The target is prefoldin subunit 5 from Bacillariophycidae, a group of diatoms.

Target sequence: MVPAPSDASPSPDSINLDAMSLEQLNQVKQQEEGRLQALTNRYAQLRAAAARLNASQLAVGEVLTEGKEVMVPLTESVYVPGKIRDPTKLLVELGTGFYAEKTSKETQAYLDRKLKIVDANSENITQAVQYTRRNIDNLNVTMQGKLLEIRARQEGVRHRAKVEGEAS

The site combines a helical face with several strands rich in hydrophobic side chains. The binder is a 79-residue minibinder that meets it with a helix and four strands.

Starting binder sequence: GEEFLSYMEALEALKEYLEEQGEDFSDYELVAIYEIEFEDGTEGYLSYLQDEDGDIFAYVFINEDDELVFLSKWEVPIN

Folding the sequences together gives this model.
């Protein structure tokens, strides 16, 4: 906690909170809360994307571990065995409507690389969330201090007026 | 190569099937297409699609008289 004097100039790192009015602080707080909500929504989107990538990796990996045989349901009660001719060769989507024939090993490497990118972006969002939360905390502390100052002045004015009214 | 062209035919059959079912392929992500064969010598393609919720569905099309025909669809358990 650093209770800066009210005469301090704002810095470009947004530590100029003591120079702002209560109304200005509330406006900045509302902006930061909106930013926090957007970051939180983006994080949820990234975690959903990671979950989808994990599911794709499991599906491709299952073909490799369960062997080449797939039980194909013809009806609720009738299944026929099909064999994947070469479980190490498949068509995959590269994004934006492009497709490529890849090996299973290349596909797993591709999915793992995409997952690493999504996870890195998630970490960046986490850091931005932490920063935004700290800004909101600082705004709340500063606003509380200004409210206490206003209340103390109002109590002093009421007390002085009461004393003067009785004496005069 | 020649197998790549065959995979693209399977992809087109899948897109056509989805349209006939009132769905749009753009709502899915293609996970993989594999070649599949059955005991009677029938050849086909096994395709895995993932929807927006992350659920994975398998589709099988078989070659009958030089035409890919829908055989089956099911949800793949991923737990």
């Amino acid at each position: 906690m650093v209770p800066a004097p009210s005469d301090a100039s704002p810095s470009p790192d947004s530590i100029n909170l003591d120079a702002m009015s209560l109304e200005q602080l509330n406006q900045v707080k509302q902006q930061e809360e909106g930013r926090l909500q957007a970051l939180t929504n983006r994080y949820a989107q990234l975690r959903a994307a990671a979950a989808r990538l994990n599911a794709s990796q499991l599906a491709v990996g299952e073909v490799l571990t369960e062997g080449k045989e797939v039980m194909v349901p013809l009806t609720e009660s009738v299944y026929v065995p099909g064999k994947i001719r070469d479980p190490t060769k498949l068509l995959v989507e590269l994004g934006t409507g492009f497709y490529a024939e890849k090996t299973s090993k290349e596909t797993q490497a591709y999915l793992d690389r995409k997952l690493k990118i999504v996870d890195a972006n998630s970490e960046n969002i986490t850091q931005a969330v932490q920063y935004t939360r700290r800004n909101i905390d600082n705004l709340n502390v500063t606003m509380q201090g200004k409210l206490l100052e206003i209340r103390a002045r109002q109590e002093g004015v009421r007390h002085r007026a009461k004393v003067e009214g009785e004496a005069s | 190569g020649e197998e790549f062209l065959s995979y693209m035919e399977a992809l087109e059959a899948l897109k056509e099937y989805l349209e006939e079912q009132g769905e749009d392929f753009s709502d899915y992500e293609l996970v993989a297409i594999y070649e599949i064969e059955f005991e009677d010598g029938t050849e086909g393609y096994l395709s895995y699609l993932q929807d927006e919720d992350g659920d994975i569905f398998a589709y099988v099309f078989i070659n009958e008289d030089d035409e890919l025909v829908f055989l089956s669809k099911w949800e793949v358990p991923i737990n």

At the outset, the binder's first strand makes backbone hydrogen bonds with target K83, R85 and L91, and its helix rests on target L91, Y99 and E101. Its later strands and tail reach target V70 to L74 and the helix around target A55. All structures and binding outcomes here are computational estimates, and none has been measured. Substitutions are always in the binder, and each mutant is compared with the parent, the best design so far.

What happens when M8V and I36D are made together?

Result: The mutant is far inferior by the score and is dropped. In the parent, helix residue M8 only grazes target L91 and Y99, while first-strand I36 lies against target G82 and K83. The mutant cannot be placed reliably on the target. Putting a charge in that packed strand position is a plausible cause, though neither substitution is tested alone.

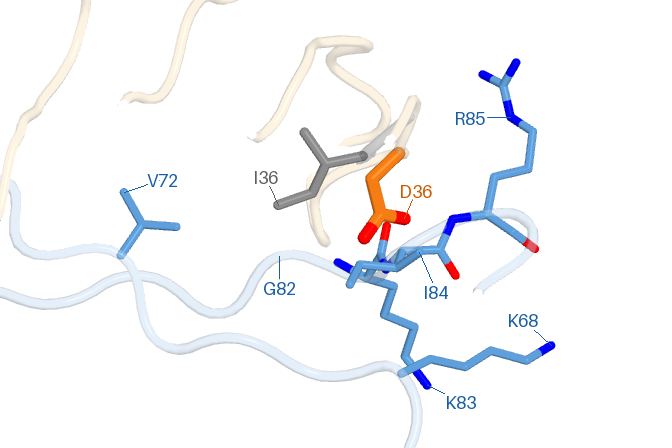
I36D laid onto the parent's pose, with the old side chain gray, the new one orange, and target residues including G82, K83 and I84 blue. Throughout, dashed lines are the polar contacts of just the one model drawn; the text goes by what most predictions agree on, which may be fewer bonds.

How does the binder respond to F38Y with L46P?

Result: The pair is expected to reduce affinity greatly, so the parent stays. F38 normally sits among target V72, V80, P81 and G82, and second-strand L46 touches target V70 and I84. No dependable bound arrangement emerges. Proline may disrupt the strand, or the tyrosine hydroxyl may suit the nonpolar pocket poorly.

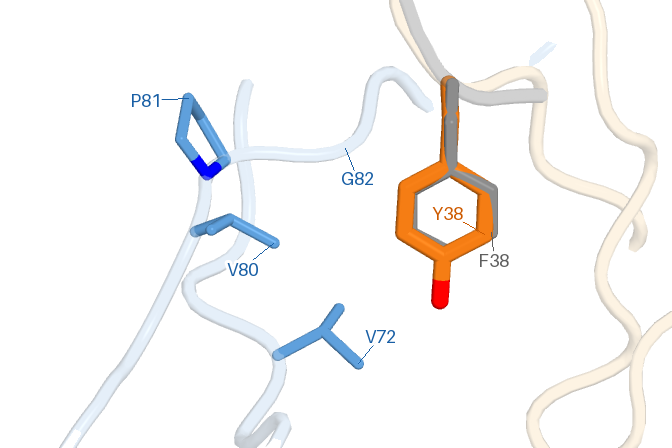
F38Y beside target V72, V80, P81 and G82.

What about F38L combined with I56W?

Result: This mutant is inferior by the score and is set aside. Leucine keeps only target V80 from the phenylalanine's pocket. On the third strand, tryptophan retains target A55 and adds A59, while binder Q50 loses its hydrogen bond to the target R52 backbone. An underfilled pocket could explain the decline, but the bulky tryptophan may contribute.

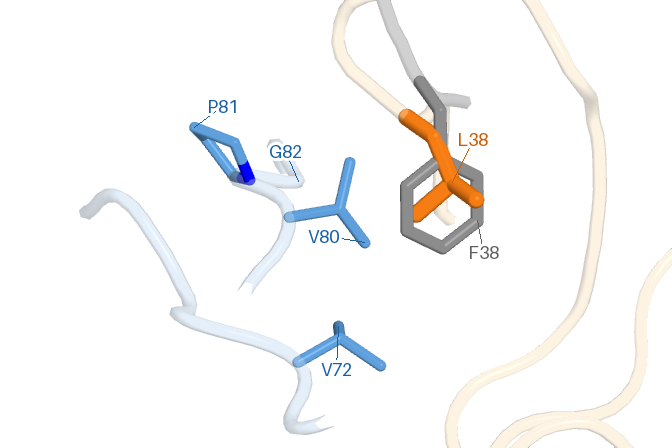
F38L with target V72, V80, P81 and G82.

Does E37I, on the first strand, make a difference?

Result: Predicted affinity is about the same, and E37 stays. Isoleucine replaces a salt bridge to target R85 with packing against that residue, and the backbone hydrogen bond to target K83 survives. The strand pairing therefore seems not to need this charge.

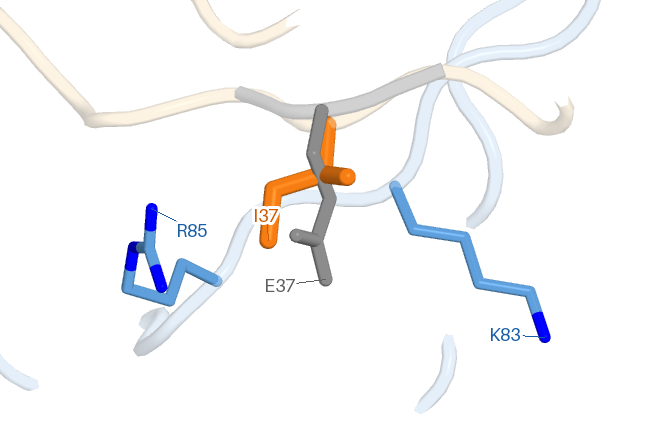
E37I near target K83 and R85.

What follows from I33L and E35D on the same strand?

Result: Together they are expected to enhance affinity, and the mutant becomes the parent. Position 33 keeps its backbone bond and packing with target L91. The shorter D35 keeps its backbone bond to target R85, with side-chain packing in place of the salt bridge. Binder M8 and L30 now pack against target L91, and binder Y7 against target L90. Closer seating on this hydrophobic patch may be the benefit, but neither substitution can be credited alone.

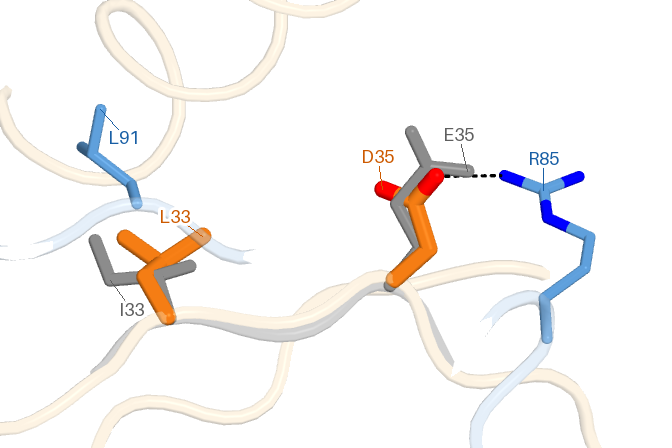
E35D and I33L with target R85 and L91.

How do D35Q and E43R fare?

Result: The score is essentially unchanged, and neither is kept. Q35 preserves the backbone bond and packing with target R85 and adds a hydrogen bond to it. On the second strand, R43 still touches that arginine but turns a salt bridge into a meeting of like charges. The effects may offset each other, or both may be small.

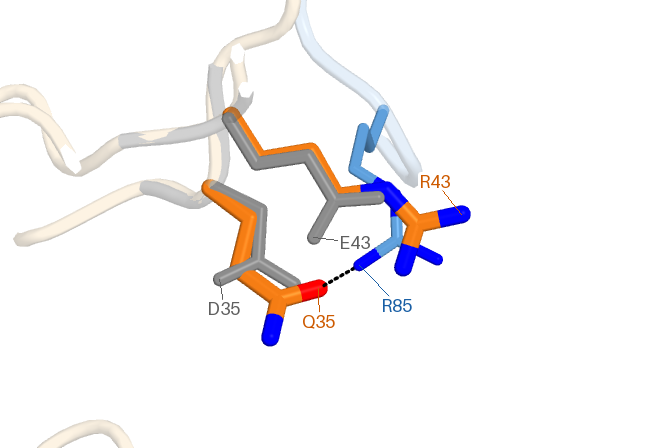
D35Q and E43R around target R85.

What is the effect of K15R plus Q50M?

Result: Little change in affinity is expected, and the parent stands. Helix residue K15 only brushes target Y99, and arginine finds no lasting partner. Second-strand M50 still lies against target R52 but gives up glutamine's hydrogen bonds to target S56 and the R52 backbone. New bonds from binder E29 and D51 to target R52 may compensate.

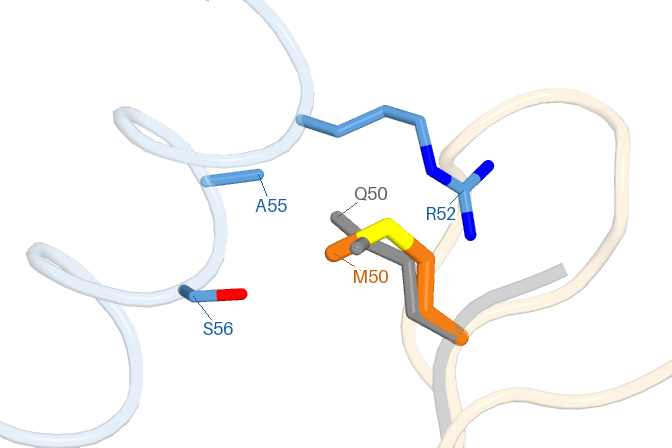
Q50M beside target R52, A55 and S56.

And N79Q, at the end of the binder's tail?

Result: The mutant scores about level with the parent and is not adopted. Asparagine makes only glancing contact with target L58, and the longer glutamine makes no consistent contact, suggesting that this position contributes little.

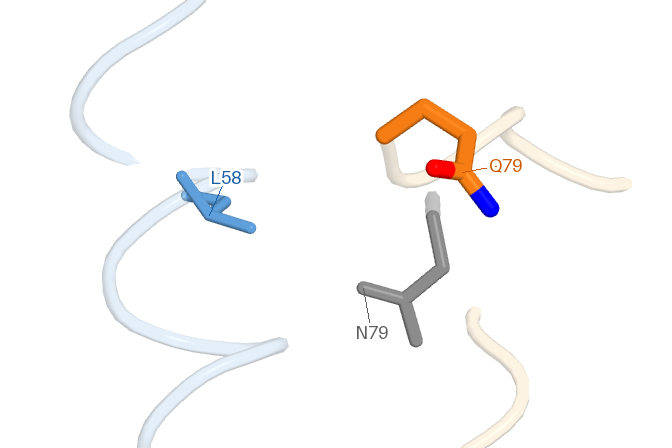
N79Q near target L58.

What does L30K do on the first strand?

Result: It is expected to reduce affinity, so L30 stays. Leucine covers target L91 and Y99 and hydrogen-bonds through its backbone to target E93. Lysine touches target E93 and Y99 but loses that bond and the L91 contact, and binder Y7 and M8 lose packing too. A charged side chain probably fits this hydrophobic cluster poorly, even with a glutamate nearby.

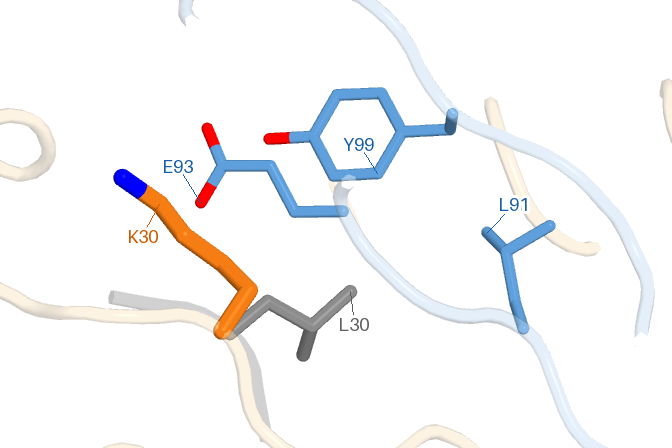
L30K among target L91, E93 and Y99.

What if E43K is made on its own?

Result: Predicted affinity holds roughly steady, and E43 is retained. Its salt bridge and packing with target R85 give way to two neighboring positive charges. Since arginine was also tolerated here, this salt bridge appears dispensable, as charge pairs exposed to water often are.

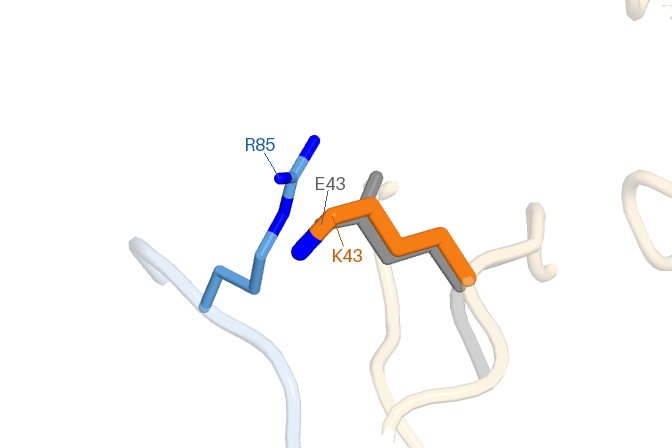
E43K next to target R85.

How does the design take F38W together with L46W?

Result: A large reduction in affinity is expected, and both are discarded. W38 keeps target V72, V80 and G82 but loses P81, while W46 keeps target V70 and exchanges I84 for V72. Binder W74 also loses contact with target V70. The two added indole rings may crowd this surface, although their separate effects are unknown.

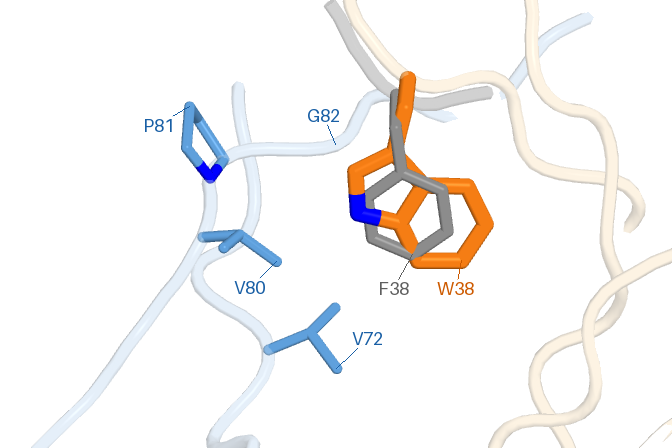
F38W against target V72, V80, P81 and G82.

What comes of Y7L in the binder's helix?

Result: The mutant is superior by the score and takes over as parent. Leucine keeps tyrosine's contacts with target L90 and L91 and drops the one with E101. Binder F4 gains target A100, binder L11 gains target L91, and binder I56 gains target A59. Losses include the salt bridge from binder E3 to target K89 and the packing of binder L33 on target L91. The smaller nonpolar side chain may let the helix settle more comfortably.

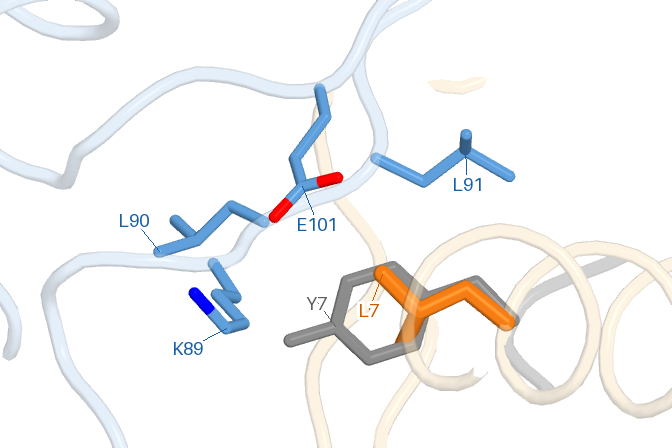
Y7L with target K89, L90, L91 and E101.

Where does D35E with W74F lead?

Result: The combination is expected to enhance affinity, and both are carried forward. E35 restores the starting residue and makes the same backbone bond, packing and salt bridge with target R85 that D35 makes in the current parent. On the fourth strand, phenylalanine covers target V70, V72 and P73, just as tryptophan does. These contacts neither explain the gain nor show which substitution supplies it.

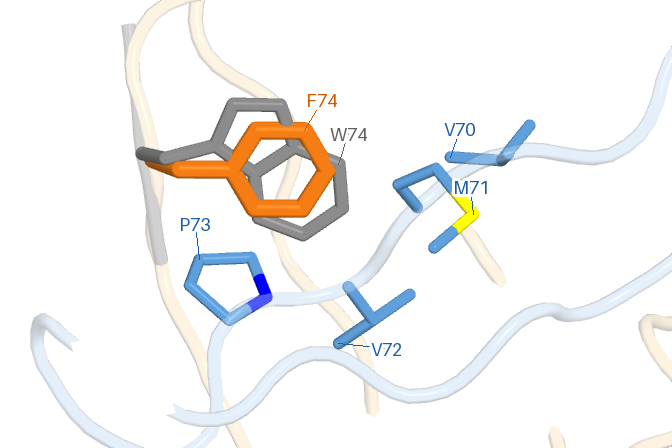
W74F beside target V70, M71, V72 and P73.

Does I78L in the tail change anything?

Result: The score stays much the same, and I78 remains. Both isomers rest on target A55, L58 and A59, so this helical patch seems indifferent to where the side chain branches.

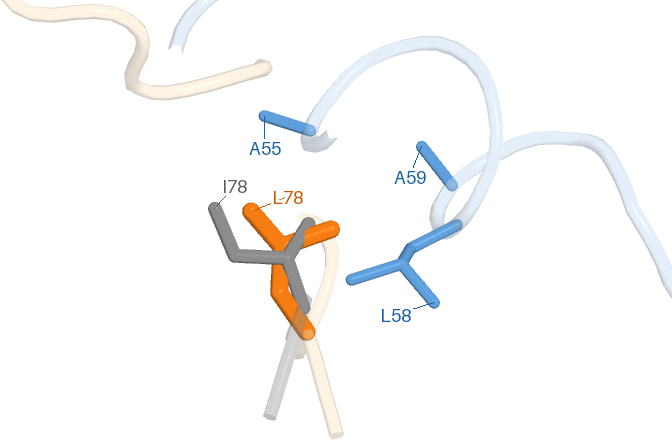
I78L against target A55, L58 and A59.

What happens with A32R and I78A?

Result: By the score this mutant is far inferior, and the parent is kept. First-strand A32 scarcely reaches target L90 and L91. Arginine packs against target V60 and L90, bonds to the target A59 backbone and forms a salt bridge with target E62. Meanwhile, A78 loses the tail's hold on target A55, L58 and A59, and binder L7, I36 and F38 each lose some packing. The arginine may wedge the interface apart despite its new contacts, the lost tail packing may be costly, or both.

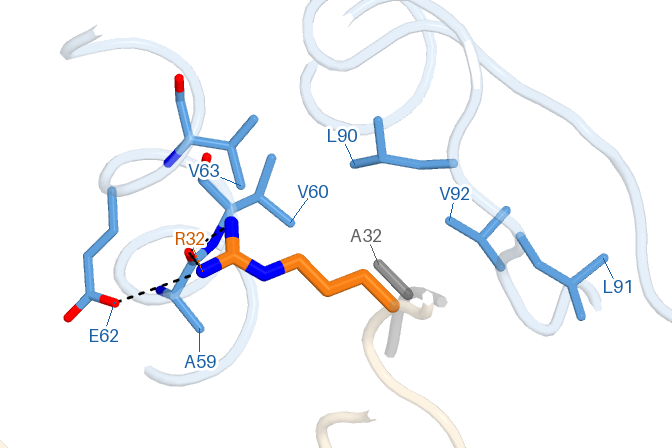
A32R among target residues including A59, V60, E62 and L90.

How does L71F on the fourth strand compare?

Result: No appreciable change in affinity is expected, and L71 is kept. Leucine touches target L74, and phenylalanine extends to target V72 and V80 as well. The wider contact brings no evident benefit.

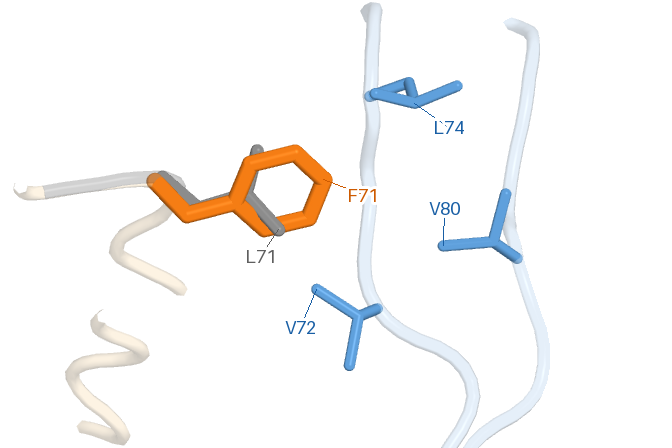
L71F with target V72, L74 and V80.

The best design overall carries Y7L, I33L and W74F, with position 35 back at glutamate. It is far superior to the starting binder by the score, and its interface is predicted with confidence.

Final binder sequence: GEEFLSLMEALEALKEYLEEQGEDFSDYELVALYEIEFEDGTEGYLSYLQDEDGDIFAYVFINEDDELVFLSKFEVPIN

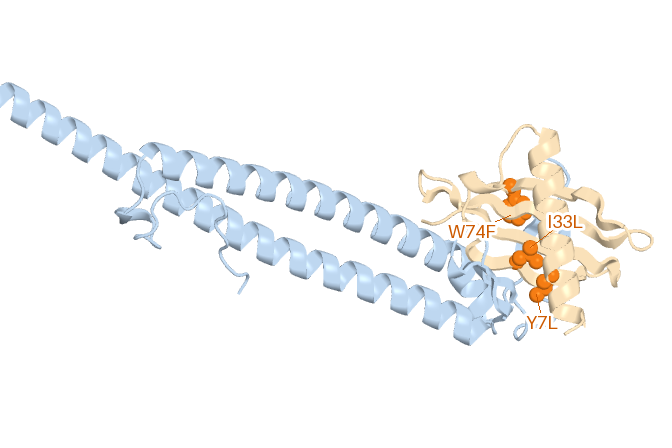
The final complex, with the target pale blue, the binder pale orange, and side chains that differ from the start as orange spheres.

What does this target want from a binder?

The predictions favor a strand whose backbone pairs with target L91, R85 and K83 through binder positions 33, 35 and 37, flanked by hydrophobic packing. On one side, binder F4, L7, M8, L11 and L30 cover the patch around target L90, L91 and Y99. Leucine is favored over tyrosine at 7 and over lysine at 30. On the other side, binder F38 fills the pocket at target V72, V80, P81 and G82, with aliphatic I36 and L46 and aromatic F74 of the binder on the adjoining surface. Isoleucine or leucine at binder position 78 suits the target helix. Side chains are more negotiable at binder positions 37, 43, 50, 71 and 79, and the salt bridges from 37 and 43 appear optional.

The predictions argue against charge at binder position 30. Less certainly, because these substitutions come in pairs, they also disfavor aspartate at 36, replacing F38, proline or tryptophan at 46, arginine at 32 and alanine at 78. Overall, they favor nonpolar side chains of fitting size around an intact strand pairing over added bulk or charge.